Shaping a nanobody against a DUF19 domain-containing protein from Araneus ventricosus

The surface that the binder covers is largely helical and edged by loops, with hydrophobic side chains lying among charged ones. It belongs to a DUF19 domain-containing protein from the spider Araneus ventricosus, and the binder is a nanobody of 118 residues. All structures and effects on binding described here are computed, not measured.

Target sequence: MVVIYGFSMDPESLNIYYDCYNFGNCVSDGQSHQKLQHCISNVTAQDLEEAYQYVNGGFFKYKSSDEVDAVKEYCSYKGQQKRDAFDETLNGVLSYKMKVCASSQEQDQCTRFKKALNCFFPILEEFHEQGKC

Starting nanobody: QVQLQESGGGLVQAGGSLRLSCAASGTTFSLIVSGWYRQAPGKEREFVATIRYKGGANYADSVKGRFTISRDNAKNTVYLQMNSLKPEDTAVYYCAVIEVRNLLAEYWGQGTQVTVSS

Residues are numbered sequentially along each chain, not by an antibody scheme. In the starting model, CDR1 reaches target M9 and L94, CDR2 lies against target F59, E88 and N91, and CDR3 runs past target K97, M98 and K114. Every substitution is in the binder. Each candidate is built on the best design so far, called the working design, and compared with it.

1. The pair L103→I and L104→A in CDR3 pushes predicted binding upward. The binder shifts, and residue 103 trades target F7 for the hydrophobic L94 and F121 while keeping its backbone hydrogen bond to target K97. A104 adds a backbone bond to the same lysine, and binder E106 gains a salt bridge to target K114. Less bulk at 104 may let the loop settle closer, though neither change is tested alone. This becomes the working design.

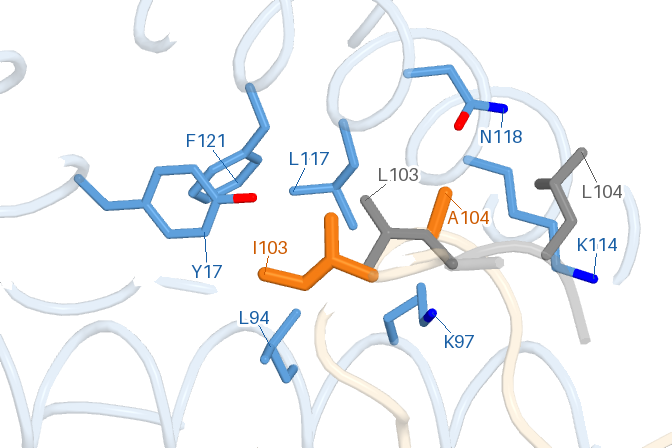
L103→I and L104→A near target L94, K97, K114 and F121, with old side chains gray, new ones orange and target residues blue. Only one of the repeated predictions is pictured each time, with dashes for its possible hydrogen bonds; only those that persist from model to model count as bonds in the text.

2. Judged against the working design, R52→K and N58→P in CDR2 with E106→R in CDR3 confer greatly diminished predicted binding. The model cannot place this candidate reliably. Proline would forfeit the hydrogen bonds from binder N58 to target G58 and N91, and arginine at 106 would put a positive charge where glutamate pairs with target K97 and K114. Either could contribute, and the candidate is dropped.

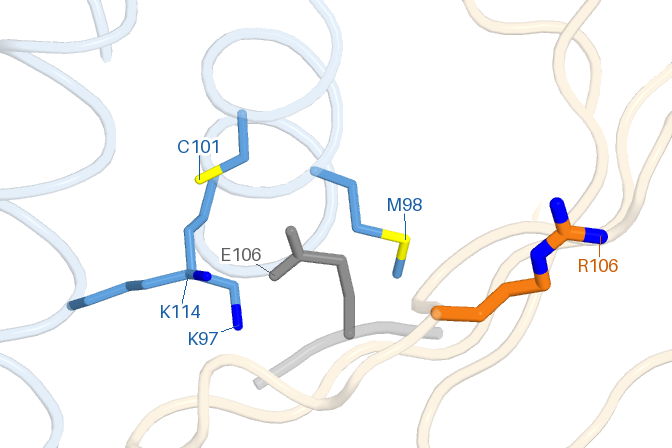
E106→R, laid onto the earlier design's pose, beside target K97, M98, C101 and K114.

3. There is reason to expect that V33→Y, I103→M and E106→L make binding weaker. No dependable pose emerges, so only the old contacts offer clues. Binder V33 and I103 both rest on target L94, where a bulky ring or a longer chain may fit poorly, and leucine at 106 cannot form salt bridges. The working design stands.

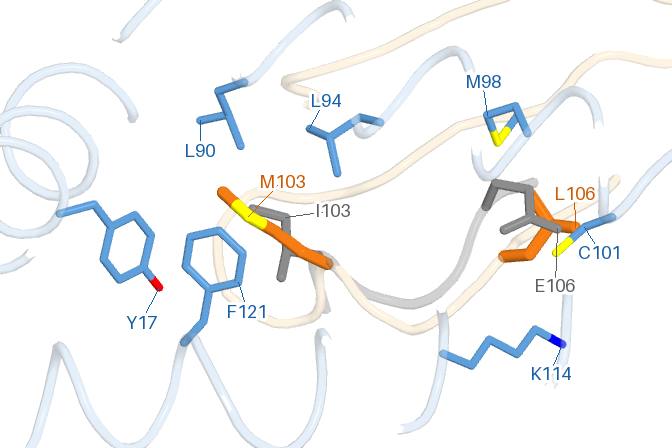
I103→M and E106→L near target L94, M98, K114 and F121.

4. For F29→Y, Y53→H and R101→N, one in each CDR, the prediction is binding on par with the working design. Binder F29 only grazes target Y5, Y53 rests on target P11, and R101 has no consistent partner. None of the replacements holds a lasting contact, which suggests that these side chains contribute little in this pose. They are not kept.

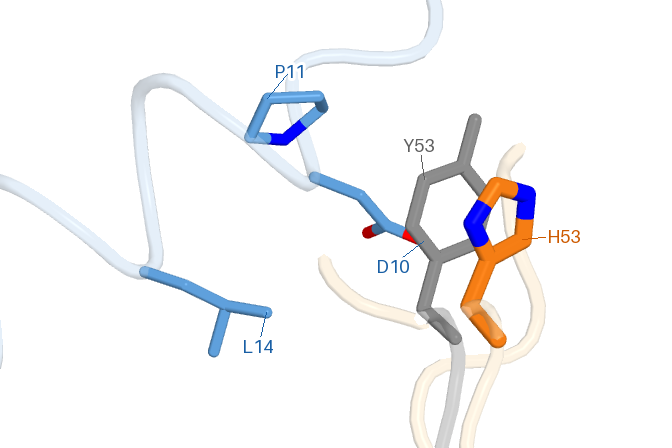
Y53→H beside target D10, P11 and L14.

5. Carrying I32→F in CDR1, the binder is predicted to form a weaker interaction than the working design does. The isoleucine lies against target L14, whereas the phenylalanine version has no well-defined placement. Both are hydrophobic, so the position probably cares about shape as well, and may lack room for a rigid ring. Isoleucine stays.

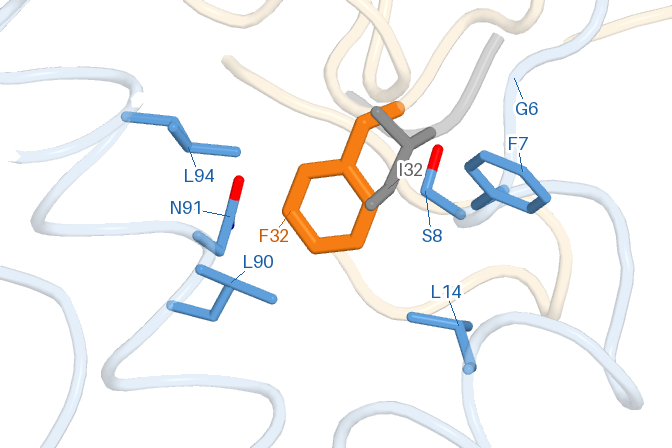
I32→F among target L14, L90, N91 and L94.

6. Together, I98→F and E106→M in CDR3 push predicted binding sharply downward. The resulting pose is too uncertain to interpret. Binder I98 normally sits against target L94 and M98, which a ring might crowd, and methionine at 106 removes the charge facing target K97 and K114. The two effects cannot be separated, and both substitutions are discarded.

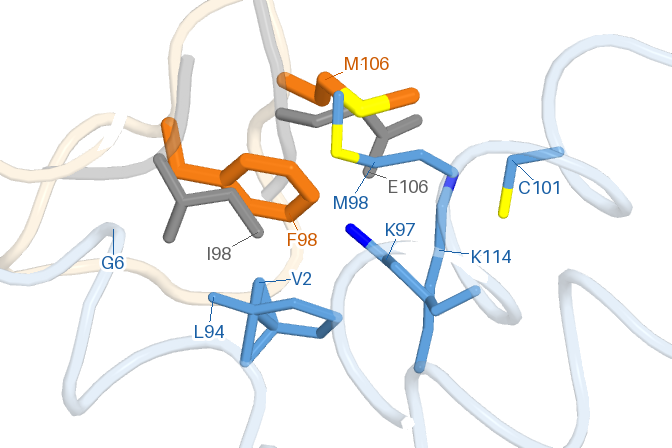
I98→F and E106→M near target L94, K97, M98 and K114.

7. Set against the working design, F29→W in CDR1 confers essentially no change in predicted binding. The larger ring leans on target S8, where phenylalanine merely brushes target Y5. A small polar residue offers little hydrophobic surface to bury, which may be why the new contact earns nothing. F29 is retained.

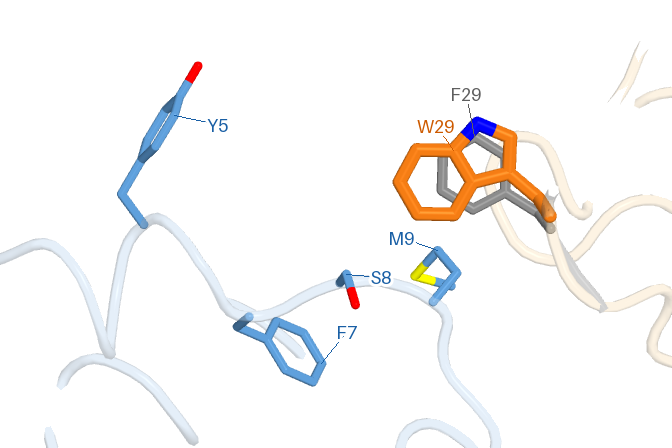
F29→W beside target Y5, F7, S8 and M9.

8. We can expect V33→L, Y53→L and I103→L to make binding much stronger. The binder repositions, with L33 touching target L94 and S95, and the restored L103 adding target Y17 to its contacts with L94 and F121. L53 only skims target L14. Binder S30 and K54 gain backbone hydrogen bonds to target D10 and N91, while framework Y37 and F47 release target S95 and F59. Better filling of the hydrophobic patch is a plausible cause, but no single leucine can claim the credit. All three enter the working design.

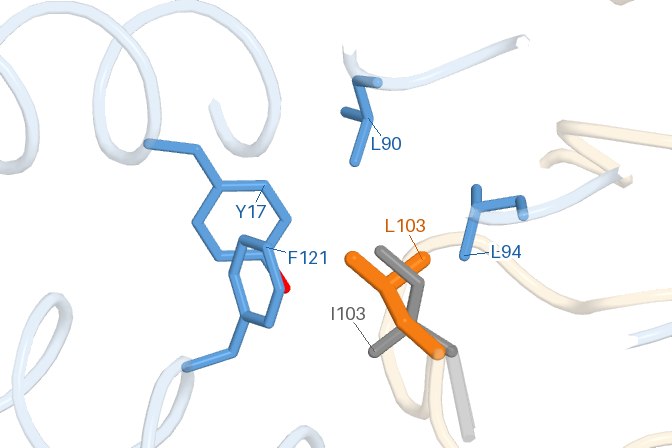
I103→L among target Y17, L90, L94 and F121.

9. With L33→V and E106→Y, the binder is likely far looser than the working design, according to the model. It finds no convincing position on the target. Valine shortens the side chain that meets target L94 and S95, and tyrosine puts a neutral ring where an acid meets target K97 and K114. Either may matter, and neither is adopted.

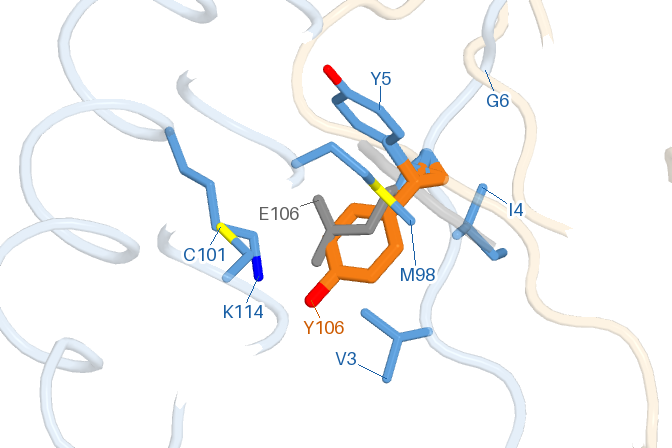
E106→Y near target M98, C101 and K114.

10. Bearing A104→F and E106→D, the binder forms a predicted interaction far weaker than that of the working design. F104 lies on target L117 and N118 but lacks alanine's backbone bond to target K97. The shorter D106 keeps the salt bridge to K97 and loses the one to target K114. The pose shifts, separating binder S30 from target D10 and binder I32 from target L94. The ring may be levering the binder out of place, though the pair leaves this open. The candidate is set aside.

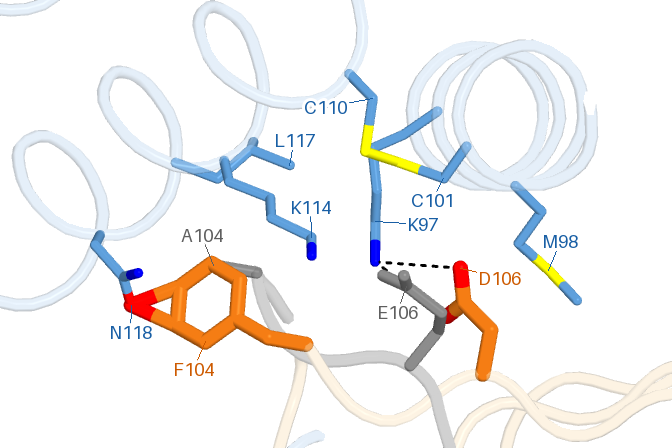
A104→F and E106→D near target K97, K114, L117 and N118.

11. The combination of L31→M, I32→Q and R52→N drives predicted binding steeply down. M31 scarcely reaches the target. Q32 exchanges hydrophobic contact with target L90 and L94 for a hydrogen bond to target N91. N52 reduces the salt bridge with target E88 to a hydrogen bond and leaves target F59. As the pose moves, binder V100 also loses target L14 and Y17. The new polar bonds apparently do not repay these losses, so the working design is unchanged.

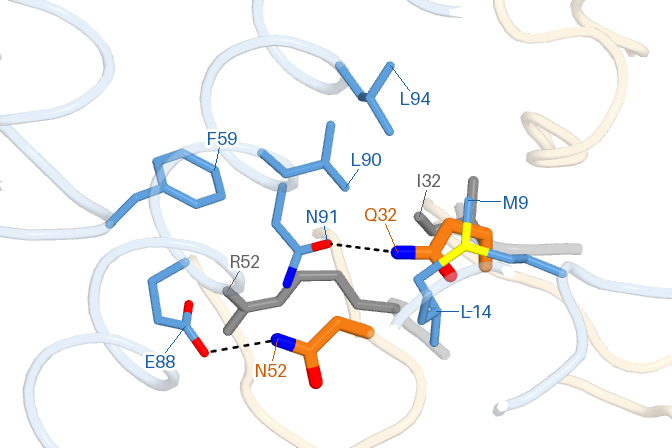
I32→Q and R52→N near target F59, E88, L90, N91 and L94.

12. Compared with the working design, A105→E in CDR3 confers improved predicted binding. Alanine makes only a glancing contact with target K97, whereas glutamate forms a salt bridge with target K114. Binder N58 also regains a hydrogen bond to the backbone of target G58. The gain belongs to this single substitution, most likely because it brings another negative charge to the lysines. E105 is carried forward.

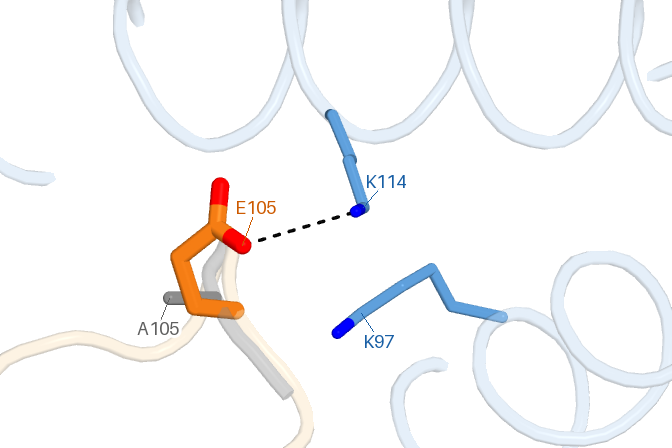
A105→E beside target K97 and K114.

13. The model gives reason to expect that A104→G and E106→D make binding stronger. G104 only brushes target K97, K114, L117 and N118. D106 keeps the salt bridge to K97 and gives up K114, which binder E105 now serves. Elsewhere, binder S30 and L53 settle on target P11 and binder K54 on target D10, while binder V100 and W108 lose some contacts. Since D106 also appears in candidate 10, its surroundings seem to matter, and a flexible glycine may help the binder seat itself. This is the new working design.

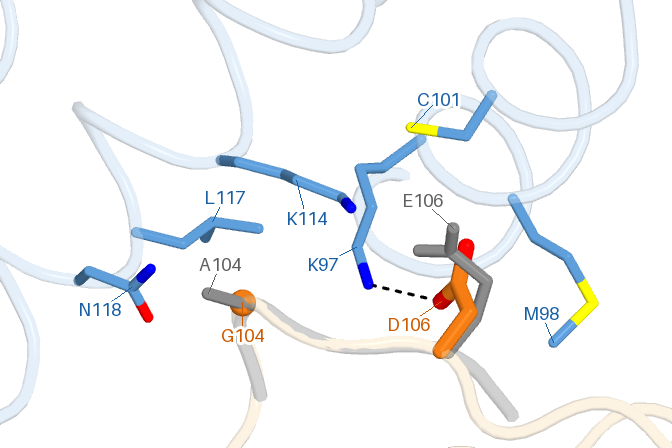
A104→G and E106→D near target K97, M98, K114 and N118.

14. For R101→E, E105→T and D106→Y, the forecast is a much looser binder than the working design. No trustworthy pose is obtained. Binder R101 lies only lightly against target S13 and Y17, but the other two substitutions remove the acids paired with target K114 and K97. That loss is the likeliest explanation, and the candidate is rejected.

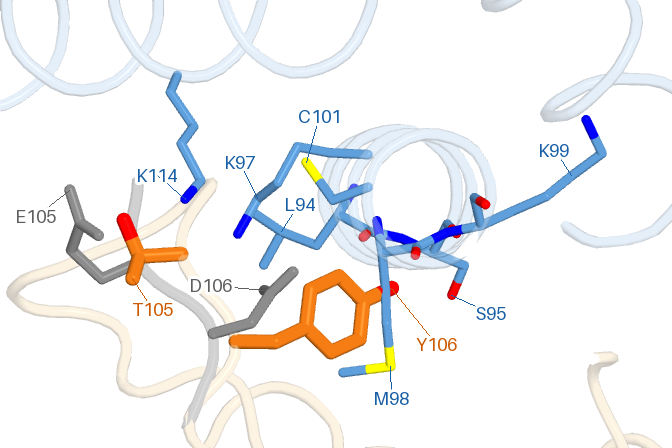
E105→T and D106→Y, laid onto the earlier design's pose, near target K97, M98 and K114.

15. With G104→R, the binder's modelled interaction is far weaker than that of the working design. Locally the arginine looks productive, contacting target L117, N118, F121 and P122 and forming a salt bridge with target E125. However, binder L53 leaves target P11, and binder K54 loses its packing against target D10 and D87. Making room for a long side chain in CDR3 appears to unsettle CDR2. Glycine stays.

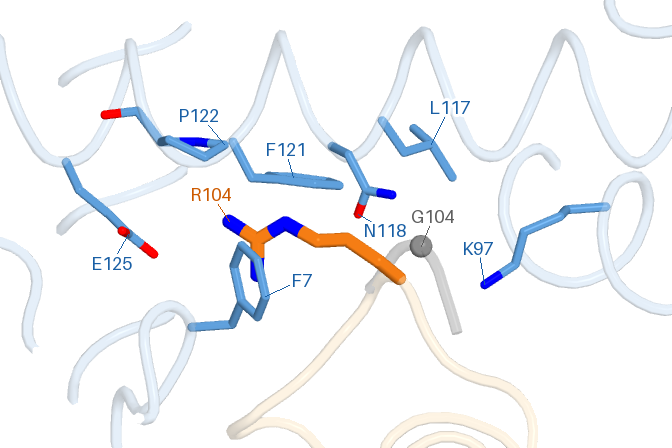
G104→R among target K97, L117, N118, F121 and E125.

16. Combining N58→G and I98→L pushes predicted binding far downward. The model settles on no clear pose. Glycine removes the side chain that bonds to the backbone of target G58 and rests on target F59, while leucine changes the branching against target L94 and M98. Even this conservative swap cannot be assumed harmless, and neither change is kept.

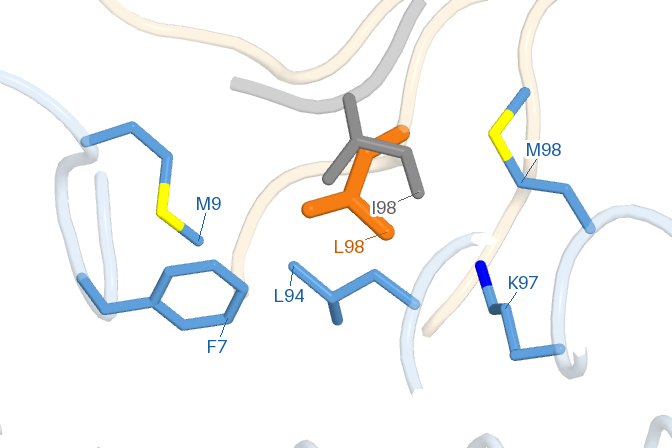
I98→L near target L94, K97 and M98.

17. Relative to the working design, R52→I, K54→Y and D106→W confer much diminished predicted binding. In a shifted pose, all three find something to lie against: I52 on target L90 and N91, Y54 on target P11, and W106 on target M98 and C101. Gone are the salt bridges from 52 to target E88, from 54 to target D10 and D87, and from 106 to target K97. Hydrophobic contact seems a poor replacement for these charge pairs, and the working design remains.

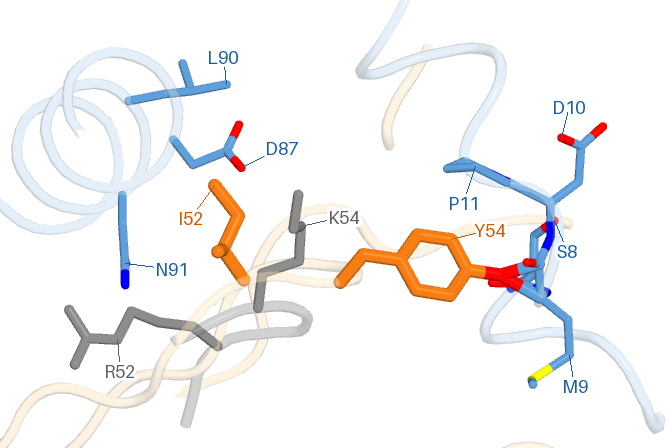
R52→I and K54→Y near target D10, P11, D87, L90 and N91.

18. There are grounds to expect that G104→T makes binding weaker. Threonine hydrogen-bonds to target N118 and, through its backbone, to target K97. Yet binder S30 and L53 lose target P11, and binder L33 loses target M98. As with arginine, local gains come with distant losses, suggesting that even modest bulk here disturbs the overall fit. Glycine is retained.

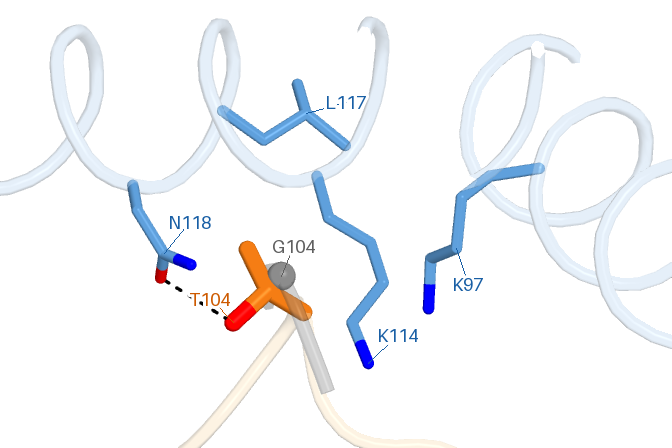
G104→T beside target K97, K114, L117 and N118.

The best design overall is candidate 13, which differs from the start by V33→L, Y53→L, L104→G, A105→E and E106→D. It is predicted to bind far better than the starting nanobody, and its interface is modelled with confidence.

Final nanobody: QVQLQESGGGLVQAGGSLRLSCAASGTTFSLILSGWYRQAPGKEREFVATIRLKGGANYADSVKGRFTISRDNAKNTVYLQMNSLKPEDTAVYYCAVIEVRNLGEDYWGQGTQVTVSS

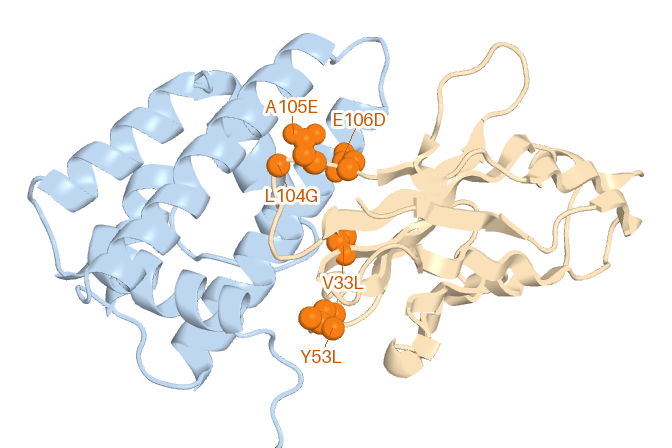
The final complex, with the target pale blue, the binder pale orange and the side chains that differ from the start as orange spheres.

For this target, the predictions favor a hydrophobic center flanked by matched charges. Aliphatic side chains at binder 32, 33, 98 and 103 surround target L94 and extend to target L90, M98, Y17 and F121. On one flank, acids at binder 105 and 106 meet target K114 and K97. On the other, binder R52 and K54 meet target E88, D10 and D87, with binder N58 bonding to the target backbone at G58. At binder 104, glycine is preferred over both threonine and arginine, while position 29 offers little to gain from a different ring.

The predictions argue against an aromatic residue at 32 and against bulk at 104, even when it adds contacts. They also discourage replacing I98, N58 or the paired charges, above all the acid at 106, although that evidence comes from candidates with several substitutions at once.